# Shaping a nanobody against ribosome-binding factor A

A surface that mixes helix, strand and loop poses two chemical problems at once. Its hydrophobic side chains need covering, while any polar group that loses its water needs a new hydrogen-bond partner. Ribosome-binding factor A from an Elusimicrobiota bacterium presents such a site, and the binder here is a nanobody. All structures and binding effects below are computed, and none has been tested experimentally.

Target sequence: MISRRLERVNELLLREIANFVLENQPPDTGLLTFTSVKTTDDLMSARVFYSVLGSDAEKTRAAEALNGMKYDLTRSMRRLESLRRIPVLEFVWDETPERAARINELIQRIHTEEPPPPAPRRRKRPEGQ

Starting nanobody: QVQLVESGGGLVQAGGSLRLSCAASGSTSSITQMGWYRQAPGKERELVAAIILKNGNTYYADSVKGRFTISRDNAKNTVYLQMNSLKPEDTAVYYCAAGNALRGFSYWGQGTQVTVSS

Co-folded model of the target and the binder:
Amino acid sequence: MISRRLERVNELLLREIANFVLENQPPDTGLLTFTSVKTTDDLMSARVFYSVLGSDAEKTRAAEALNGMKYDLTRSMRRLESLRRIPVLEFVWDETPERAARINELIQRIHTEEPPPPAPRRRKRPEGQ
Amino acid sequence: QVQLVESGGGLVQAGGSLRLSCAASGSTSSITQMGWYRQAPGKERELVAAIILKNGNTYYADSVKGRFTISRDNAKNTVYLQMNSLKPEDTAVYYCAAGNALRGFSYWGQGTQVTVSS
Repeated sequence: MISRRLERVNELLLREIANFVLENQPPDTGLLTFTSVKTTDDLMSARVFYSVLGSDAEKTRAAEALNGMKYDLTRSMRRLESLRRIPVLEFVWDETPERAARINELIQRIHTEEPPPPAPRRRKRPEGQ
Repeated sequence: QVQLVESGGGLVQAGGSLRLSCAASGSTSSITQMGWYRQAPGKERELVAAIILKNGNTYYADSVKGRFTISRDNAKNTVYLQMNSLKPEDTAVYYCAAGNALRGFSYWGQGTQVTVSS
């Protein structure tokens, strides 16, 4: 029921955050990927899940960089007409279970219809995905 | 859609060098990151190296730091993996991957075999 609106808010926030970070991330912060956003029903706060592939030092710098970008990110998002209020963002480390599951899911689909690797473009091209 | 074509794999003796290439074609404007994964028999696929195309930030697995170098040629939509001081444990199928920060790596090449003999 309320999940449709909240799902749209989560997807909008995820897209805006990923785009902003792509343009503003400093060097030596590893490979950042944003995996999901979970916003409270009252739209007051949102947890932003992310992962970093990198050294421990790069992971630390990524967390610091994300927190340092909060003000500018929130300001950037105020131009979104579909949100009357920007939730307070909390960046949460995702220990990559969703990325691993997503990759494994693609491999499983390929094995039932095509041989590996998961890139379906070897002969067929179900999707360049 | 994005197609990724790897080349440069082969058989090499331990201590040798090899250079992999991966050319991206198609709708490449949405690609912000490219990298190399490898998968040895009986093991899970692992990220070896990655690069952010816009700013050149790189990542390397600890097992290859100092030996492998990823680089890019944005004009050709191509990334390279220079592999030096190769060891038998580097033997694997190497896959090129491409994607962005929103979805991670979502495009994959067919893989190129690298075999390091002792």

Numbering runs sequentially along each chain rather than following an antibody scheme. Each step mutates the reference, the best design so far, and is compared with it.

## CDR3 and its neighboring loops

Step 1 changes A to N at position 101 and R to W at position 103, both in CDR3. The starting nanobody cannot be placed reliably, so the old contacts are unknown. The variant is predicted to bind far better and becomes the reference. N101 rests against target A18 and hydrogen-bonds to its backbone, while its own backbone pairs with that of target F34. W103 lies against target E114. A polar anchor and a broad ring may settle the loop, though their contributions cannot be separated.

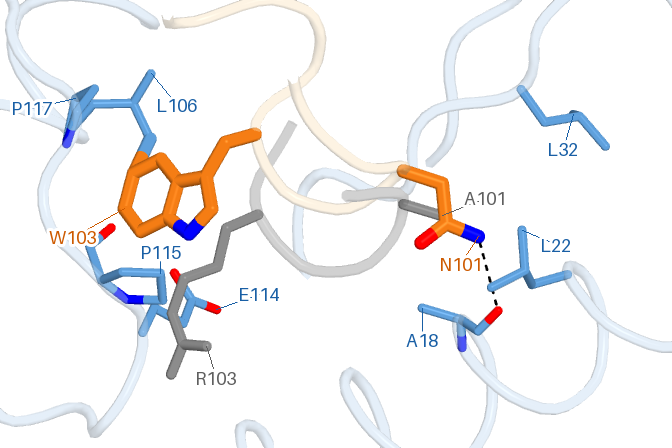
A to N at position 101 and R to W at position 103 near target A18 and E114, with old side chains gray, new ones orange and target residues blue. The close-ups each come from a single predicted structure, whose polar contacts are dashed; only those that persist from model to model count as bonds in the text.

Step 2 changes Q to W at position 33 in CDR1 and W to I at position 103. The old residues contact target L31 and E114, respectively. Predicted binding is greatly reduced, and no dependable complex emerges. Crowding near target L31 or loss of the CDR3 ring could be responsible.

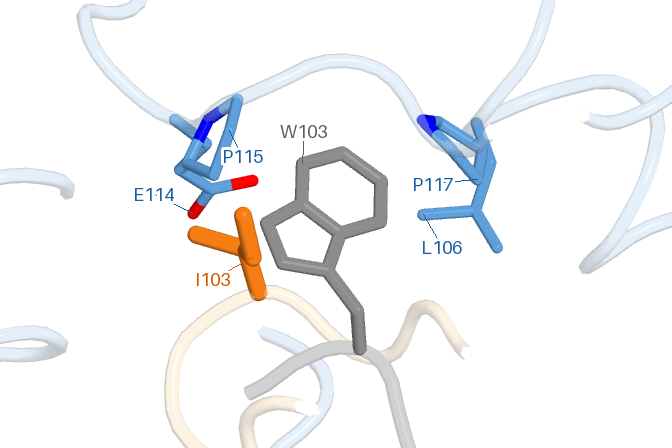
W to I at position 103, overlaid on the reference pose near target L106, E114 and P117.

Step 3 pairs Q to L at position 33 with N to V at position 57 in CDR2. Q33 meets target L31, while N57 only grazes target Q25 and P27. The variant underperforms severely in silico and has no reliable placement. Both mutations remove amides, suggesting that polarity matters at one or both positions, although the old contacts do not explain so large a loss.

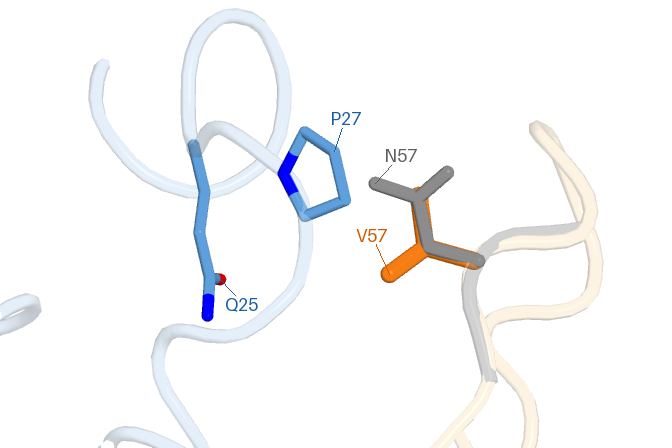
N to V at position 57, overlaid on the reference pose near target Q25 and P27.

Step 4 changes N to V at position 101 and W to F at position 103, replacing the partners of target A18, F34 and E114. This design is expected to be a much weaker binder, and its pose is uncertain. Valine's side chain cannot hydrogen-bond and phenylalanine offers less surface than tryptophan, so either could loosen the loop.

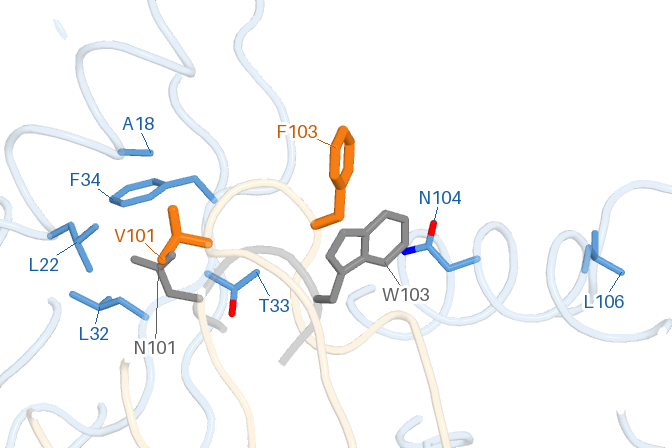
N to V at position 101 and W to F at position 103, with target A18, F34 and L106.

Step 5 changes N to Q at position 101 and Y to I at position 107. N101 bonds to target A18 and F34, whereas Y107 has no lasting contact. The variant is predicted to bind worse. In a shifted pose, Q101 keeps the backbone bond to target F34 but trades target A18 for L22. The longer amide may overshoot its partner, though an indirect effect of I107 remains possible.

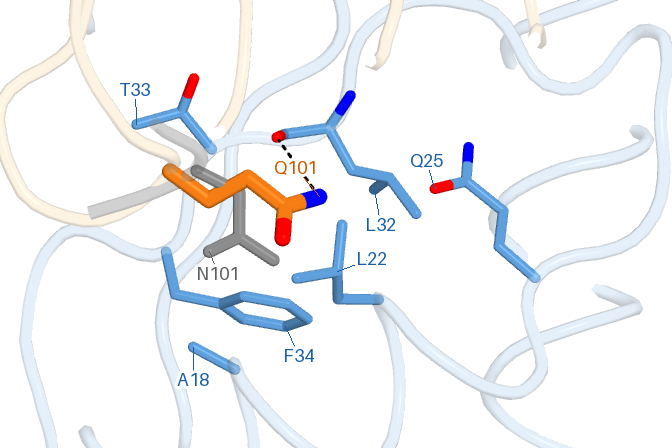
N to Q at position 101, with target A18, L22 and F34.

Step 6 changes N to H at position 101 and L to W at position 102. Both old residues touch target A18, and L102 also reaches target L14. The pair is predicted to be highly damaging, leaving no trustworthy pose. Adjacent rings may be too bulky beside this helix.

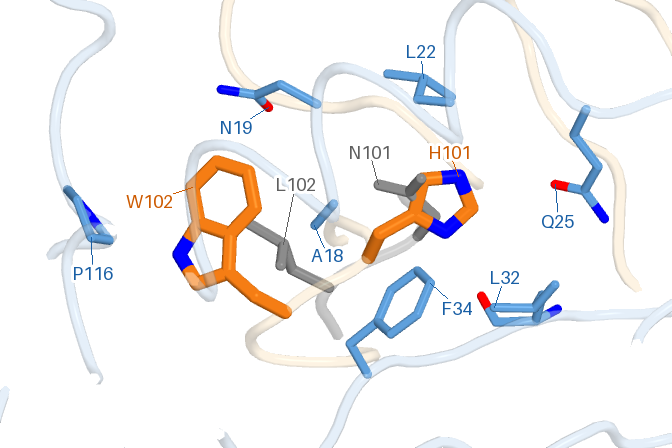
N to H at position 101 and L to W at position 102, with target A18, L22 and F34.

## CDR2 and CDR3 across the site

Step 7, still working from the step 1 design, changes I to T at position 52 and L to V at position 102. I52 brushes target L22 and Q25, and L102 covers target L14 and A18. Predicted binding is improved, and both mutations enter the reference. T52 lightly touches target L22 and L31, while V102 retains target L14. As the pose shifts, binder F105 leaves target L31, but N55 and N57 settle against target Q25, with N55 hydrogen-bonding to it. The smaller side chains may help by letting their neighbors seat better.

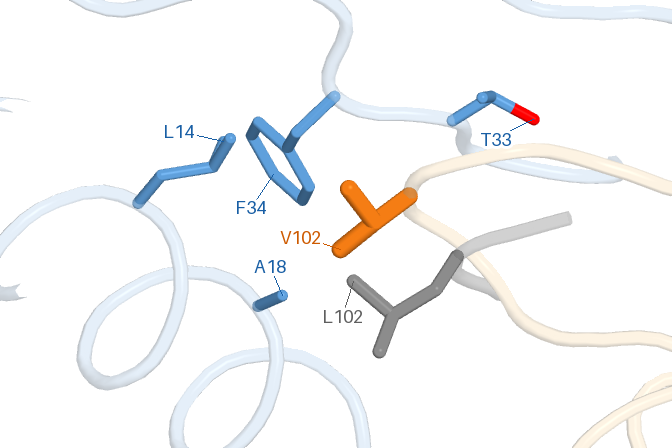
L to V at position 102, with target L14, A18 and F34.

Step 8 changes F to L at position 105 and Y to H at position 107, where neither CDR3 residue holds a steady contact. Predicted binding is essentially unchanged, so the reference stays. The replacements also lack stable partners. A shifted pose brings binder Q33 to target L31 and the backbone of L32, without evident net benefit.

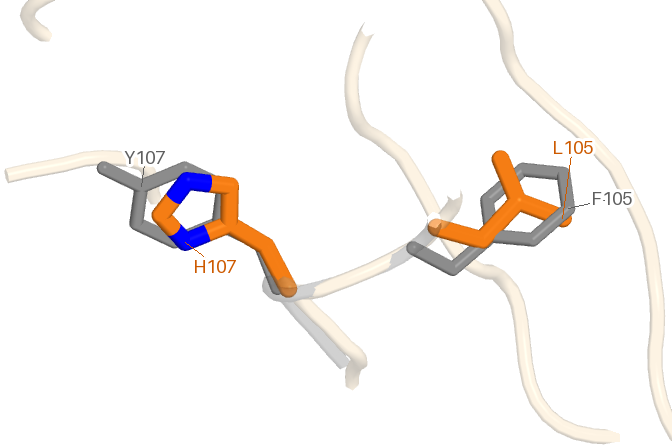
F to L at position 105 and Y to H at position 107, with the old binder overlaid on the new pose and no target residue close enough to draw.

Step 9 changes T to F at position 52 and N to K at position 55. T52 skims target L22 and L31, while N55 hydrogen-bonds to target Q25 and the L22 backbone. The variant is predicted to bind far worse. F52 presses against target Q25, L31 and L32, and K55 bonds to the backbone of target E23. However, the binder moves, and its N57 loses contact with target P27 and the backbones of D28 and T29. The new contacts apparently cannot replace that polar network.

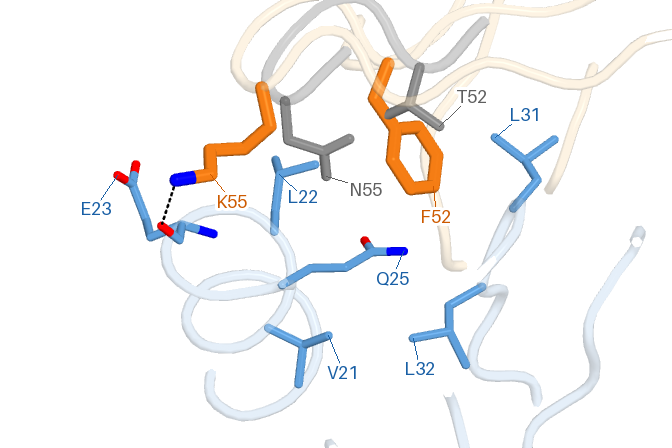
T to F at position 52 and N to K at position 55, with target E23, Q25 and L31.

Step 10 changes N to L at position 55 and N to D at position 57. N55 holds target L22 and Q25, and N57 hydrogen-bonds along the target backbone at P26, D28 and T29. A much weaker binder is expected, with no well-defined pose. Leucine lacks polar side-chain atoms, and aspartate replaces a hydrogen-bond donor with a negative charge, probably a poor match for backbone carbonyls.

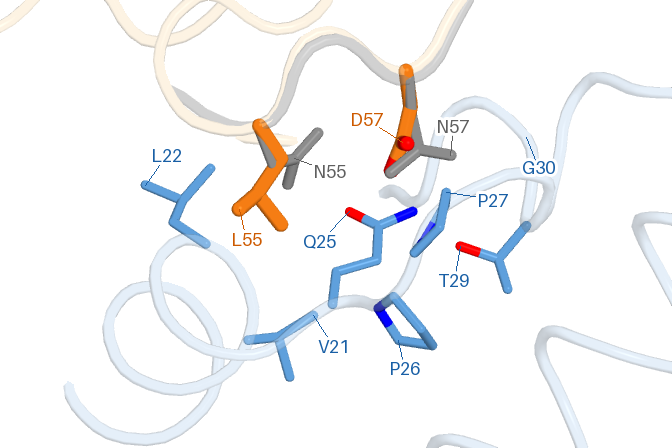
N to L at position 55 and N to D at position 57, overlaid on the reference pose near target L22, Q25 and T29.

## The flanks of CDR2 and CDR3

Step 11 changes T to Q at position 52 and S to R at position 106. T52 makes glancing contact with target L22 and L31, as does S106 with target Q108. The pair is predicted to be tolerated, with no clear gain, and is not kept. Q52 leans on target L22 and R106 on target Q108. These gains may be offset as the pose shifts, since binder A50, N55 and N57 lose contacts with target L31, Q25 and T29, respectively.

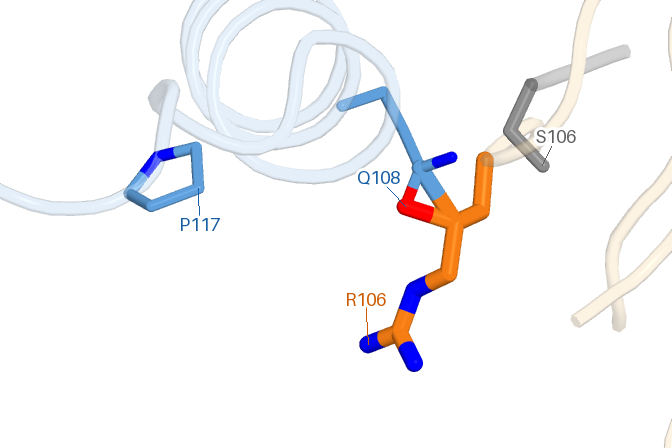
S to R at position 106, with target Q108 and P117.

Step 12 changes A to G at position 50 and Y to H at position 59. These CDR2 residues sit against target L31 and L53, respectively. Predicted binding is sharply reduced. G50 scarcely reaches target L31, although H59 keeps target L53, adds G54 and hydrogen-bonds to E58. Binder N55 and N57 also lose some contacts in the altered pose. Similar losses are tolerated in step 11, so poorer hydrophobic cover or glycine's flexibility may contribute here.

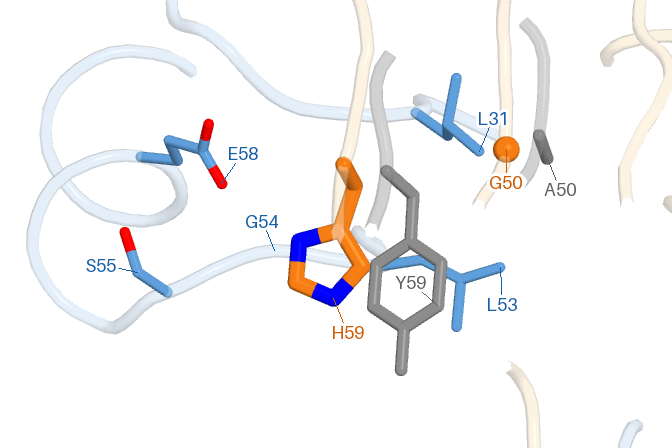
A to G at position 50 and Y to H at position 59, with target L31, L53 and E58.

Step 13 changes T to G at position 58 and S to A at position 106. T58 grazes target G30, L31, L53 and E58, and S106 grazes target Q108. The variant performs about like the reference in silico and is set aside. G58 keeps the same faint contacts, while a shift brings A106 near target P116 through A119. Neither old side chain seems to contribute much.

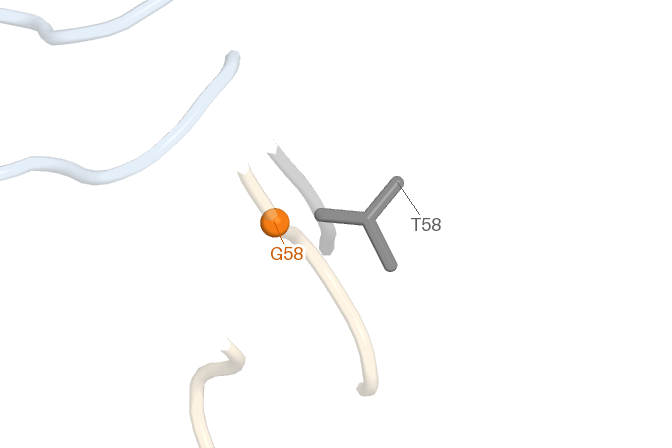
T to G at position 58, with no target residue close enough to draw.

Step 14 changes N to A at position 55 and Y to F at position 59. N55 bonds to target L22 and Q25, and Y59 covers target L53. This variant underperforms in silico. F59 preserves the contact with target L53, but A55 loses the hydrogen bonds, and binder N57 slips off target Q25. Binder Q33 and F105 reach target L31 without making up the difference. The missing amide is the likelier cause, though tyrosine's hydroxyl disappears too.

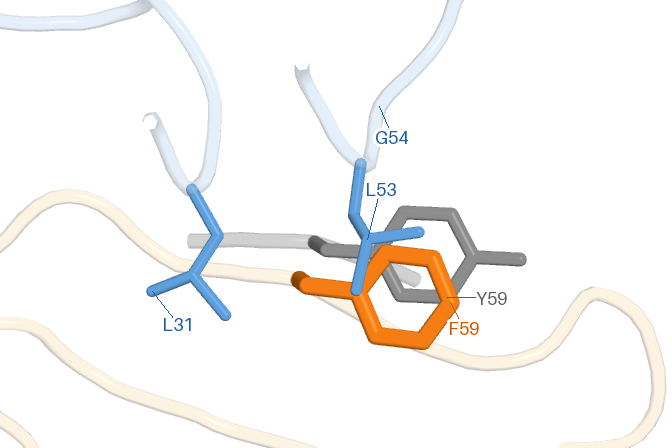
Y to F at position 59, with target L31, L53 and G54.

Step 15 changes F to P at position 105 and S to W at position 106. F105 has no persistent partner, and S106 just reaches target Q108. The variant outperforms the step 7 reference in silico and replaces it. P105 only brushes target P120, and W106 has no stable contact. In the shifted pose, however, binder W103 gains a backbone-to-backbone bond with target F34, and binder Q33 engages target L31 and L32. Those Q33 contacts also arise without net benefit in step 8, so a reshaped CDR3 is a plausible explanation, with neither mutation isolated.

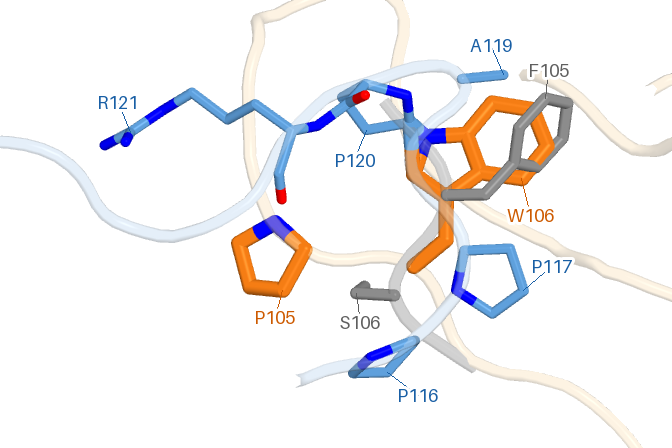
F to P at position 105 and S to W at position 106, with the old binder overlaid on the new pose near target P117 and P120.

## The whole interface

The best design carries the mutations from steps 1, 7 and 15 and is predicted to bind far better than the start, with a confidently modeled interface.

Final nanobody: QVQLVESGGGLVQAGGSLRLSCAASGSTSSITQMGWYRQAPGKERELVAAITLKNGNTYYADSVKGRFTISRDNAKNTVYLQMNSLKPEDTAVYYCAAGNNVWGPWYWGQGTQVTVSS

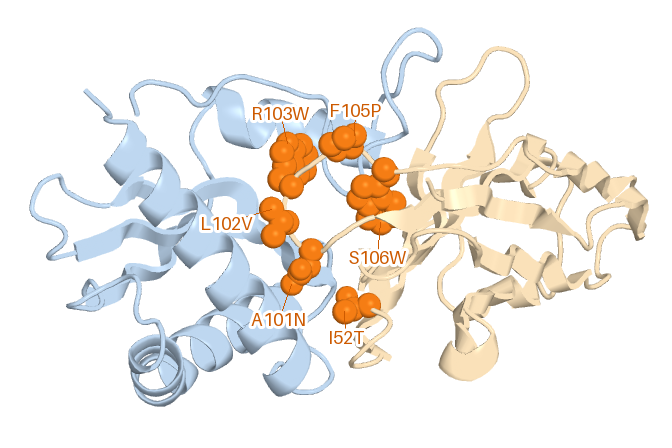
The final complex, with the target pale blue, the binder pale orange and side chains that differ from the start as orange spheres.

The predictions favor a binder that hydrogen-bonds to this target's backbone and covers the leucines nearby. In CDR3, that means a short amide, N101, at target A18, a compact hydrophobic V102 at target L14, and a broad aromatic W103 across target T33, T35, R102 and L106. The backbones of binder N101 and W103 pair with target F34, perhaps helped indirectly by binder P105 and W106.

In CDR2, the models favor neutral amides at 55 and 57 along target L22 through T29, with modestly sized T52 nearby. Binder A50 and Q33 cover target L31, and aromatic Y59 covers target L53. Other modeled contacts remain unprobed by mutation: binder T32 and K54 meet target L22, K54 forms a salt bridge with target E23, and framework R45 and W108 meet target P117.

The predictions disfavor designs that replace the amides at binder positions 33, 55, 57 or 101, shrink W103, put large rings at 52 or 102, or combine G50 with H59. Because every mutation comes with a partner, these preferences rest on combinations, and an added contact is best judged alongside what the rest of the interface gives up.